Talking through a minibinder for ALG13, one design at a time

Our target was ALG13 from the scale insects (Coccoidea), a subunit of the enzyme that adds the second sugar, an N-acetylglucosamine, to the lipid-linked precursor of N-glycans. The chain we used may be only one domain of it.

Target sequence: MSFEKVFVTVGTTQFDKLVSTILNGETLKVLKQKQCRQLAIQIGRGEFEPKIDDDQISLTFFRLKDSIENDIEDADLVISHAGAGTCLDVLEKKKPLITVINDDLMHNHQTELADKLSEDRYCVSCTCSTLADAIQTINPAKLNPFTNNNDQKCASLIEKFIFYEKVS

The site was mostly helical. One helix ran from N150 to I162, ending in a greasy patch of L157, I158, F161 and I162. Beside it lay L88, D89 and E92, then the stretch from H109 to D120, with N148 and F146 in a nearby loop. So it offered oily surface edged with acids and a few lysines. The binder was a 79-residue minibinder of three helices.

Starting binder: GNDLDEFIFFYQLKRSLKRLIRKVERQSSKDKKKWGKTIIEILRKFKSNIPEVLSKYLSPKALKELFEFVDRMEKRYLQ

Here is the predicted structure of the unmutated complex.
Amino acid sequence: MSFEKVFVTVGTTQFDKLVSTILNGETLKVLKQKQCRQLAIQIGRGEFEPKIDDDQISLTFFRLKDSIENDIEDADLVISHAGAGTCLDVLEKKKPLITVINDDLMHNHQTELADKLSEDRYCVSCTCSTLADAIQTINPAKLNPFTNNNDQKCASLIEKFIFYEKVS
Amino acid sequence: GNDLDEFIFFYQLKRSLKRLIRKVERQSSKDKKKWGKTIIEILRKFKSNIPEVLSKYLSPKALKELFEFVDRMEKRYLQ
Repeated sequence: MSFEKVFVTVGTTQFDKLVSTILNGETLKVLKQKQCRQLAIQIGRGEFEPKIDDDQISLTFFRLKDSIENDIEDADLVISHAGAGTCLDVLEKKKPLITVINDDLMHNHQTELADKLSEDRYCVSCTCSTLADAIQTINPAKLNPFTNNNDQKCASLIEKFIFYEKVS
Repeated sequence: GNDLDEFIFFYQLKRSLKRLIRKVERQSSKDKKKWGKTIIEILRKFKSNIPEVLSKYLSPKALKELFEFVDRMEKRYLQ
């Protein structure tokens, strides 16, 4: 199992602990064992600017973009904060997903979705302390395919709201 | 439905509305005041239909969050 291109994102949030954890020696070792060659990191509003001295892995980072769709599309593995929108964007593109829960925070709405997605085996959920193990053990073939796409239904409902008067 | 299906539908509905708004912006490329008015009208019509149509798909909490989301979008085009 190899993940040549890995995309790490914290969305528009600040999660410097994830950014620093992906770059620690243990995690980099596992990434190299998975044949990672390109590591792209969206640091959002974080202050920790990633830097590595490594000849095998090419590191890039950015803070914010209008869209990360291409970064997700190009990736072989996505590692994300537990943001609901990002998780769904990744799963809809059929990419293996590891979600990282910020265990410094008590209960938030976005961790609830990540937990449910992991319970249903759409992705792997972990913390920063278990991230290296999650990368080492994730098996995309054992994940359930994500098929819950309501784009057609939602577009039809919105069209009905906007272009048709209420009948009553 | 279960909580996961509701949350997925809620996200996808917001995304579909954003896509429509972007499509209107692209089609009216040179007249910002005209497409701004059109977008405001679309958002207001969407808001007025939230309680009647979406209550069978979304919980009261999700309906409130959706209304607030659409309200924030509208305010961007009023400025």

Nobody measured anything here: the structures and the effects on binding were all computed, so treat each outcome as a prediction.

In the starting model, helix 1 did most of the work. Binder L4, F7, I8, F9 and L13 covered oily target residues, R15 paired with D89, E92 and D151, and Q12 hydrogen-bonded around N150. Helix 2 laid I42, F46, V53 and L54 against F161 and its neighbors. This was our first running best.

The first design carried L20E + F46Y. L20, late in helix 1, just grazed I158 and I162; F46, in helix 2, sat on I158 and F161. The predicted effect on affinity was detrimental, and strongly so, and the running best stayed. Neither new side chain settled into a reliable position, so the contacts explain little. An acid facing oily residues is a plausible cause, but the pair can't be separated here.

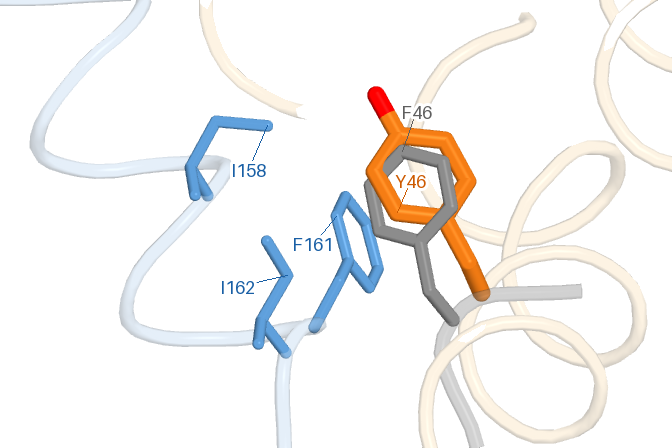
F46Y with target residues I158, F161 and I162; the old side chain is gray, the new one orange and the target's residues blue. These views use one predicted model apiece and draw its polar contacts as dashes; a bond that most other predictions lack is treated as absent in the text.

Next came D3E, in the loop before helix 1, where D3 made only a glancing contact with the target's K116. By the prediction, D3E was likely a wash, and we kept the running best. E3 did form a salt bridge with K116. Perhaps a single charge pair at the edge adds little.

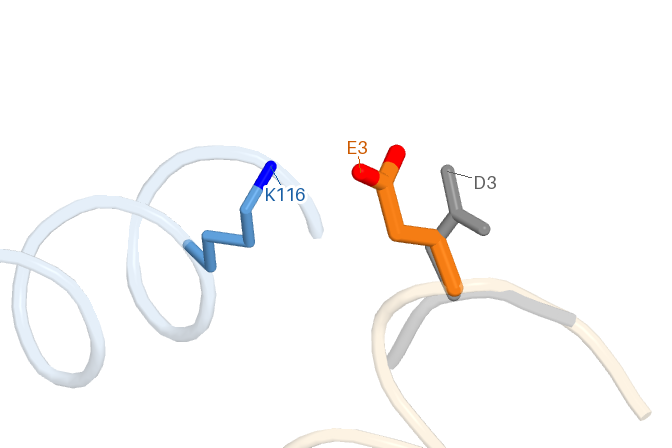
D3E beside target residue K116, with the old binder laid onto the new pose.

We returned to position 3 with D3Q + L13N. L13, in the middle of helix 1, packed against C154 and I158. The pair probably impaired binding, by a large predicted margin, and was dropped. Neither new residue was placed with confidence. Polar asparagine is a poor match for that oily spot, which may be the reason, though D3Q came along with it.

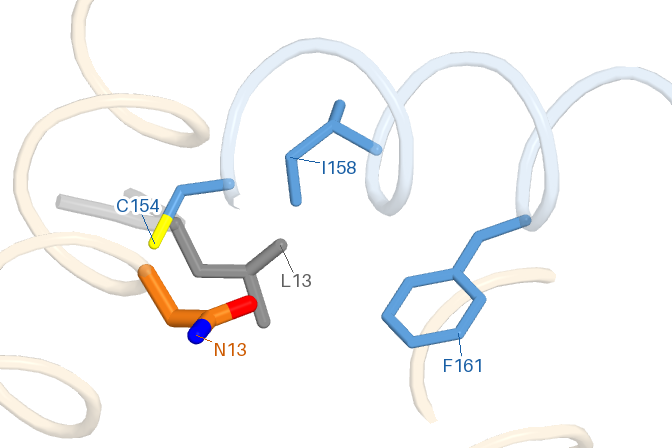
L13N with target residues C154, I158 and F161.

Then K61R, at the start of helix 3, where the lysine had no steady partner on the target. The K61R variant was predicted to engage the target about as strongly as the running best did, so nothing was carried forward. R61 found no partner either. Binder L4 lost its contact with L117 far away, a change the mutation doesn't obviously explain.

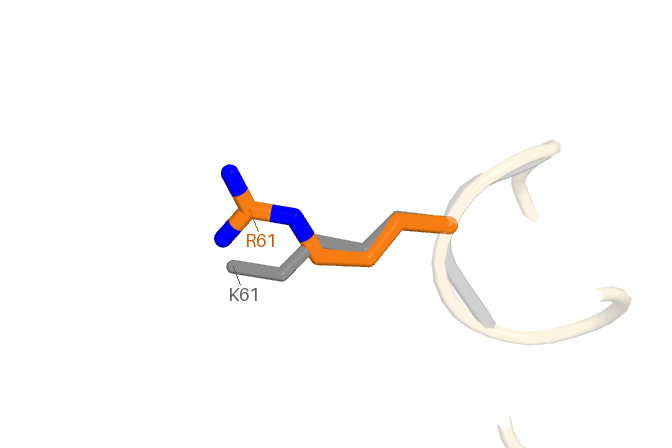
K61R with the old binder laid onto the new pose; no target residue is close enough to be drawn.

E52Y was in helix 2, at another position without a steady target contact. Once it was introduced, the predicted interaction persisted essentially unaltered, and the running best held. Y52 made no lasting contact, which fits a residue outside the working interface.

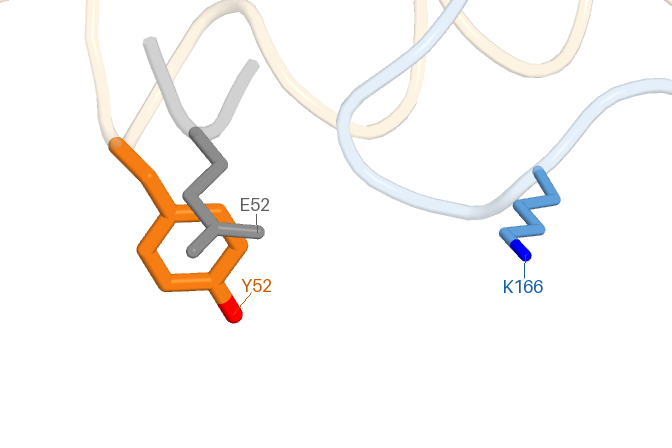
E52Y with target residue K166.

S16R brought us back to helix 1, where the small S16 rested on C154. The predicted effect on affinity was detrimental, so we set it aside. Yet R16 gained a salt bridge with D151 and touched C154 and A155. Meanwhile, binder D5 lost its hydrogen bond to N148, F7 left L113 and I8 left N148. Arginine's bulk may have cost more than its charge returned.

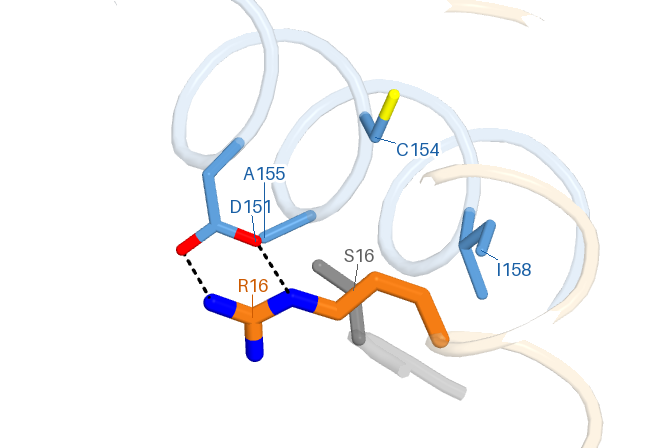
S16R with target residues D151, C154, A155 and I158.

The same position came up again in S16N + K61I; K61 still had no target partner. Together they were likely a wash in the prediction, and the running best remained. N16 hydrogen-bonded to D151 and kept C154, while I61 touched nothing steadily. F7 again lost L113, though V53 picked up V167. Asparagine is smaller than arginine, which may be why this swap was better tolerated.

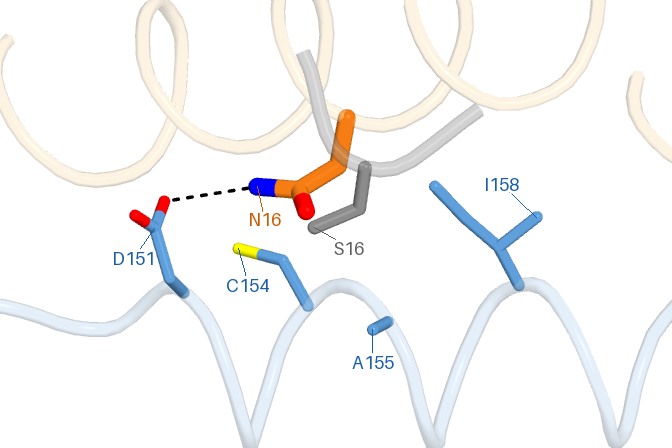
S16N with target residues D151, C154, A155 and I158.

Now F46Y by itself, with F46 still against I158 and F161. It probably impaired binding, according to the prediction, and was not kept. Y46 held both contacts, but binder L13 lost I158. The likely problem is a polar hydroxyl added among oily residues. The earlier pair with L20E had fared worse still, so the glutamate probably added harm of its own.

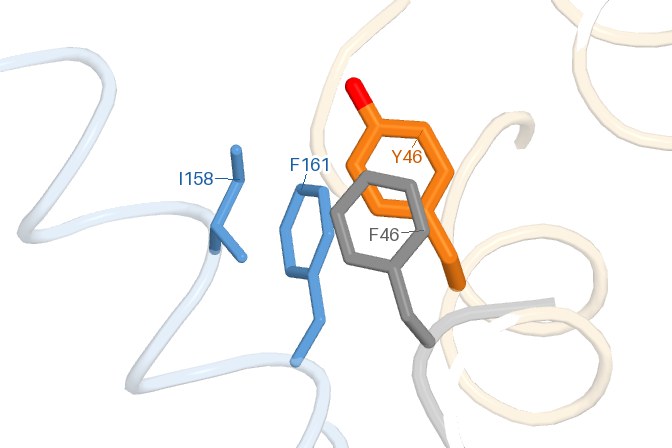
F46Y with target residues I158 and F161.

F7L + Q12T changed two helix 1 residues. F7 packed on L113; Q12 hydrogen-bonded to E92, N150 and the backbone of N148 and N150. This variant was predicted to engage the target more strongly than the running best did, so it became the new running best. L7 reached E112, L113 and K116. T12 bonded to N148 and packed on N150, D151 and C154. Two other hydrogen bonds disappeared, from D5 to N148 and from N49 to the backbone of F161. Smaller side chains may have fitted more snugly, but we can't say which mutation mattered.

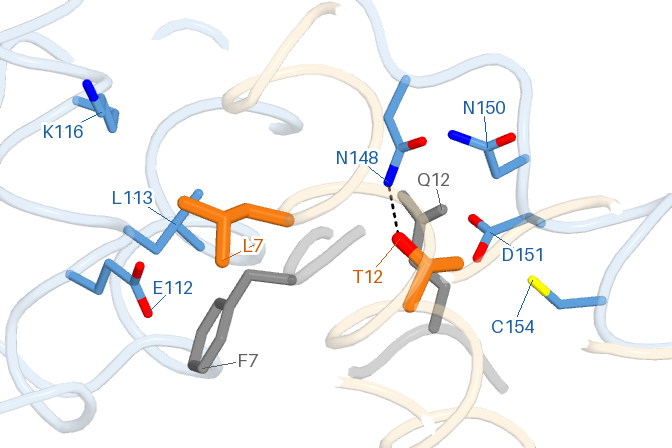
F7L and Q12T with target residues E112, L113, K116, N148, N150, D151 and C154.

On that background we looked at I8R + E52K. I8, in helix 1, packed on F146 and N148, and E52 was still without a partner. With both introduced, the interaction was predicted to weaken, and the running best stood. R8 kept F146 and gained a hydrogen bond to the backbone of T147, but left N148. Putting a charge where an oily side chain had been is the likelier cost, though K52, which touched nothing, can't be ruled out.

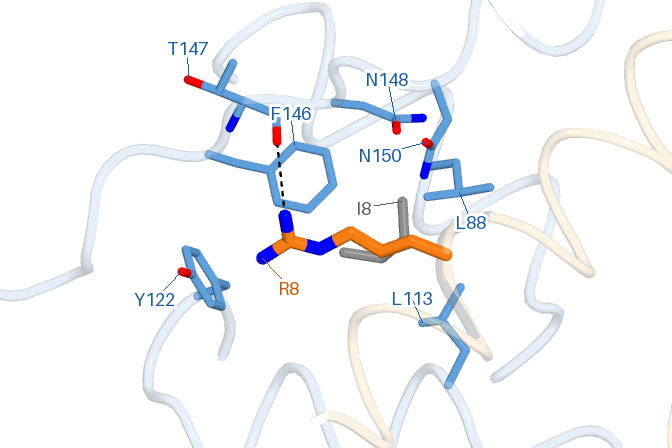
I8R with nearby target residues including L88, F146, T147 and N148.

L4V + F46W followed. L4, near the start of helix 1, covered K116, L117, D120 and Y122; F46 was on I158 and F161. The predicted effect on affinity was detrimental, and we moved on without them. V4 kept only K116. W46 held both its contacts, while L20 gained I162 and K45 lost it. Valine's shorter side chain plausibly gave up coverage, but the tryptophan may share the blame.

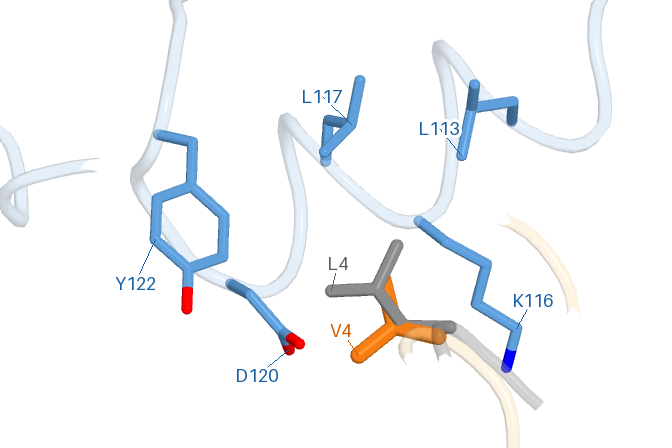
L4V with target residues L113, K116, L117, D120 and Y122.

Position 52 returned as E52L, again starting from no steady contact. It was likely a wash, by the prediction, and was not carried forward. L52 found no firm partner either, so swapping a charge for an oily side chain had little to act on.

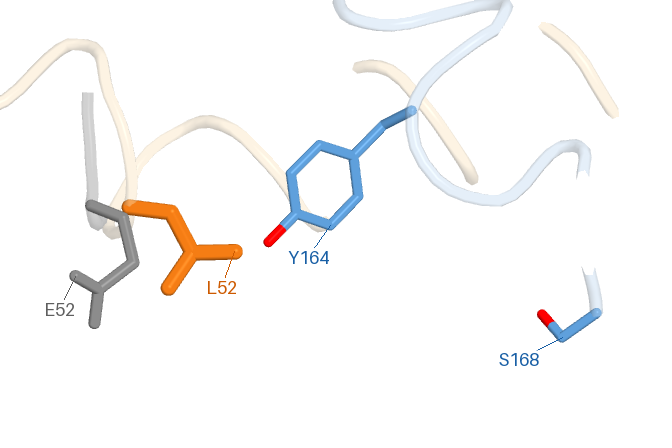
E52L with target residues Y164 and S168.

N2P + A62L paired the loop before helix 1 with helix 3, and neither original residue touched the target steadily. The pair probably improved binding, in the prediction, and became the new running best. P2 packed on E112, L62 touched nothing, and binder I8 gained L88. Proline's rigidity might help hold the loop in place, but A62L could have contributed within the binder.

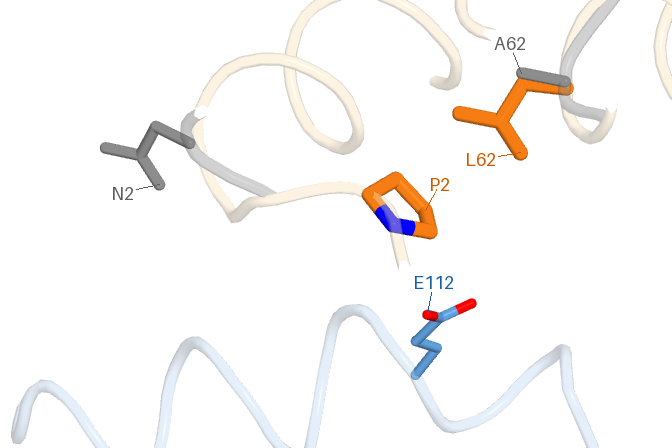
N2P and A62L with target residue E112, the old binder laid onto the new pose.

L13M revisited the leucine on C154 and I158. This variant was predicted to engage the target as strongly as the running best did, so the leucine stayed. M13 kept both contacts and added L157, and K61 came to rest on H109. Methionine is also oily and of similar size, which fits so small an effect.

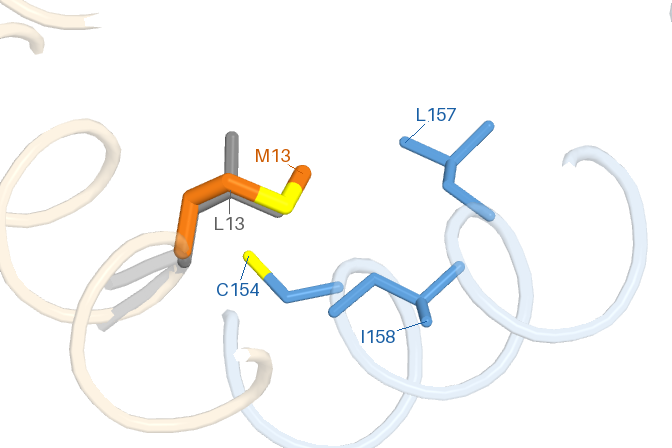
L13M with target residues C154, L157 and I158.

L17K + V53T touched both main helices. L17 brushed I158, and V53 packed on F161. Once both were in, the predicted interaction weakened greatly, and the pair was rejected. K17 still only brushed I158, and T53 lost F161. The whole pose shifted: P2 came away from E112, and K45 lost both its packing on I162 and its hydrogen bond to that residue's backbone. Greater polarity near an oily patch is a reasonable suspect, but the two mutations remain entangled.

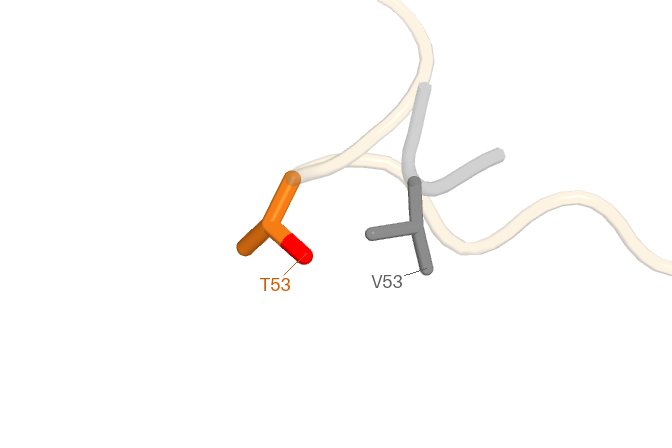
V53T with the old binder laid onto the new pose; no target residue is close enough to be drawn.

I42S was in helix 2, where I42 packed on I162. The predicted effect on affinity was detrimental, and the isoleucine stayed. S42 still touched I162, and L17 gained I158, but K45 lost its hydrogen bond to the backbone of I162 and Y57 lost L157. A small polar serine probably covers less oily surface.

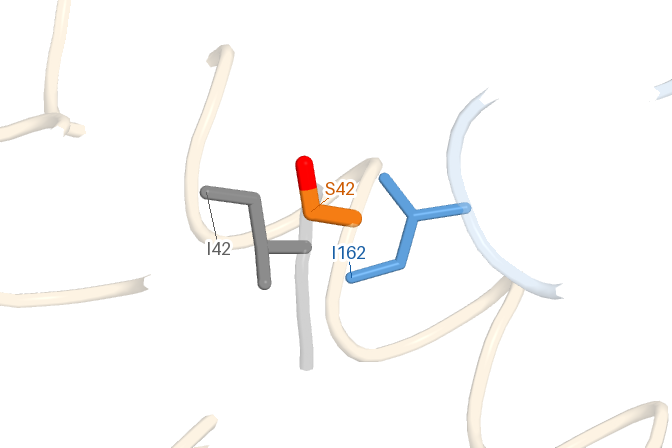
I42S with target residue I162.

I50S was farther along helix 2, where I50 had no steady target contact. It was likely an improvement, by the prediction, and became the running best. S50 packed on F161, N49 hydrogen-bonded to that residue's backbone, and L17 gained I158, while K45 lost its bond to the backbone of I162. The smaller serine may let the helix sit better against F161.

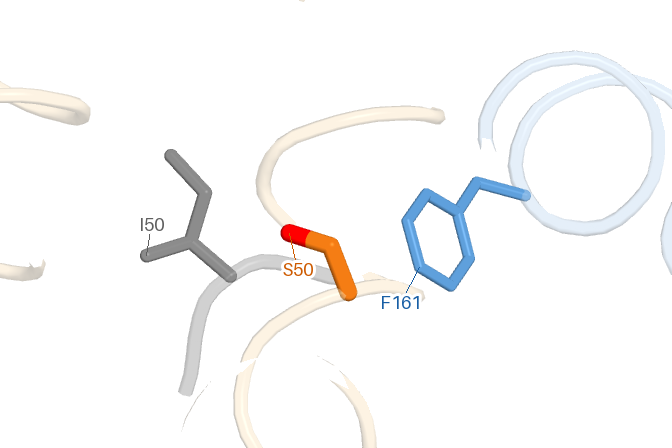
I50S with target residue F161.

That design finished as the overall best, predicted to bind far better than the start. It carries N2P, F7L, Q12T, I50S and A62L.

Final binder: GPDLDELIFFYTLKRSLKRLIRKVERQSSKDKKKWGKTIIEILRKFKSNSPEVLSKYLSPKLLKELFEFVDRMEKRYLQ

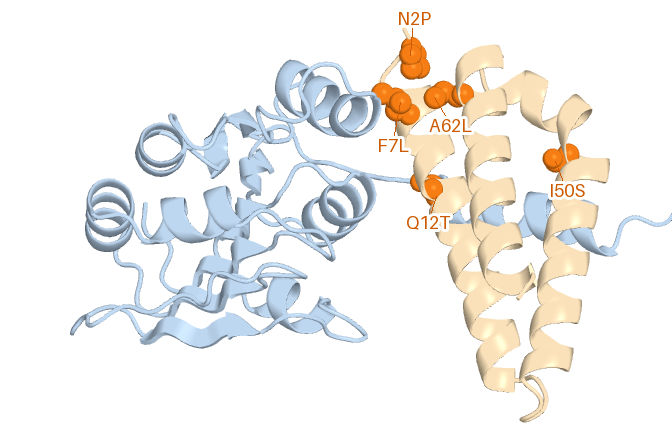
The whole final complex, target pale blue and binder pale orange, with the side chains that differ from the start as orange spheres.

So what does this target want from a binder? The predictions favor an oily face on helix 1. Position 13 accepted leucine or methionine, while asparagine appeared in a design that fell badly. Position 8 seems to want an oily side chain, and position 4 a full leucine, though both were tested only in pairs. Leucine at 7 and threonine at 12 arrived together, so trust the combination more than either one. Position 16 tolerated serine or asparagine but not bulky arginine, even with D151 there to pair with. R15, which bridges D89, E92 and D151, was never varied, but its charge suits that acidic edge.

On helix 2, the predictions favor isoleucine at 42 and phenylalanine at 46, against I158, F161 and I162. Tyrosine cost affinity at 46, and tryptophan did no better in its pair. Valine at 53 is probably worth keeping, with that same doubt. Position 50 is the exception, where small, polar serine was favored beside F161.

Avoid charge or added polarity in the oily center, and don't count on a new salt bridge to make up for lost packing. Changes at 52 and 61 mattered little when made alone, so those positions are better left for other needs, such as solubility.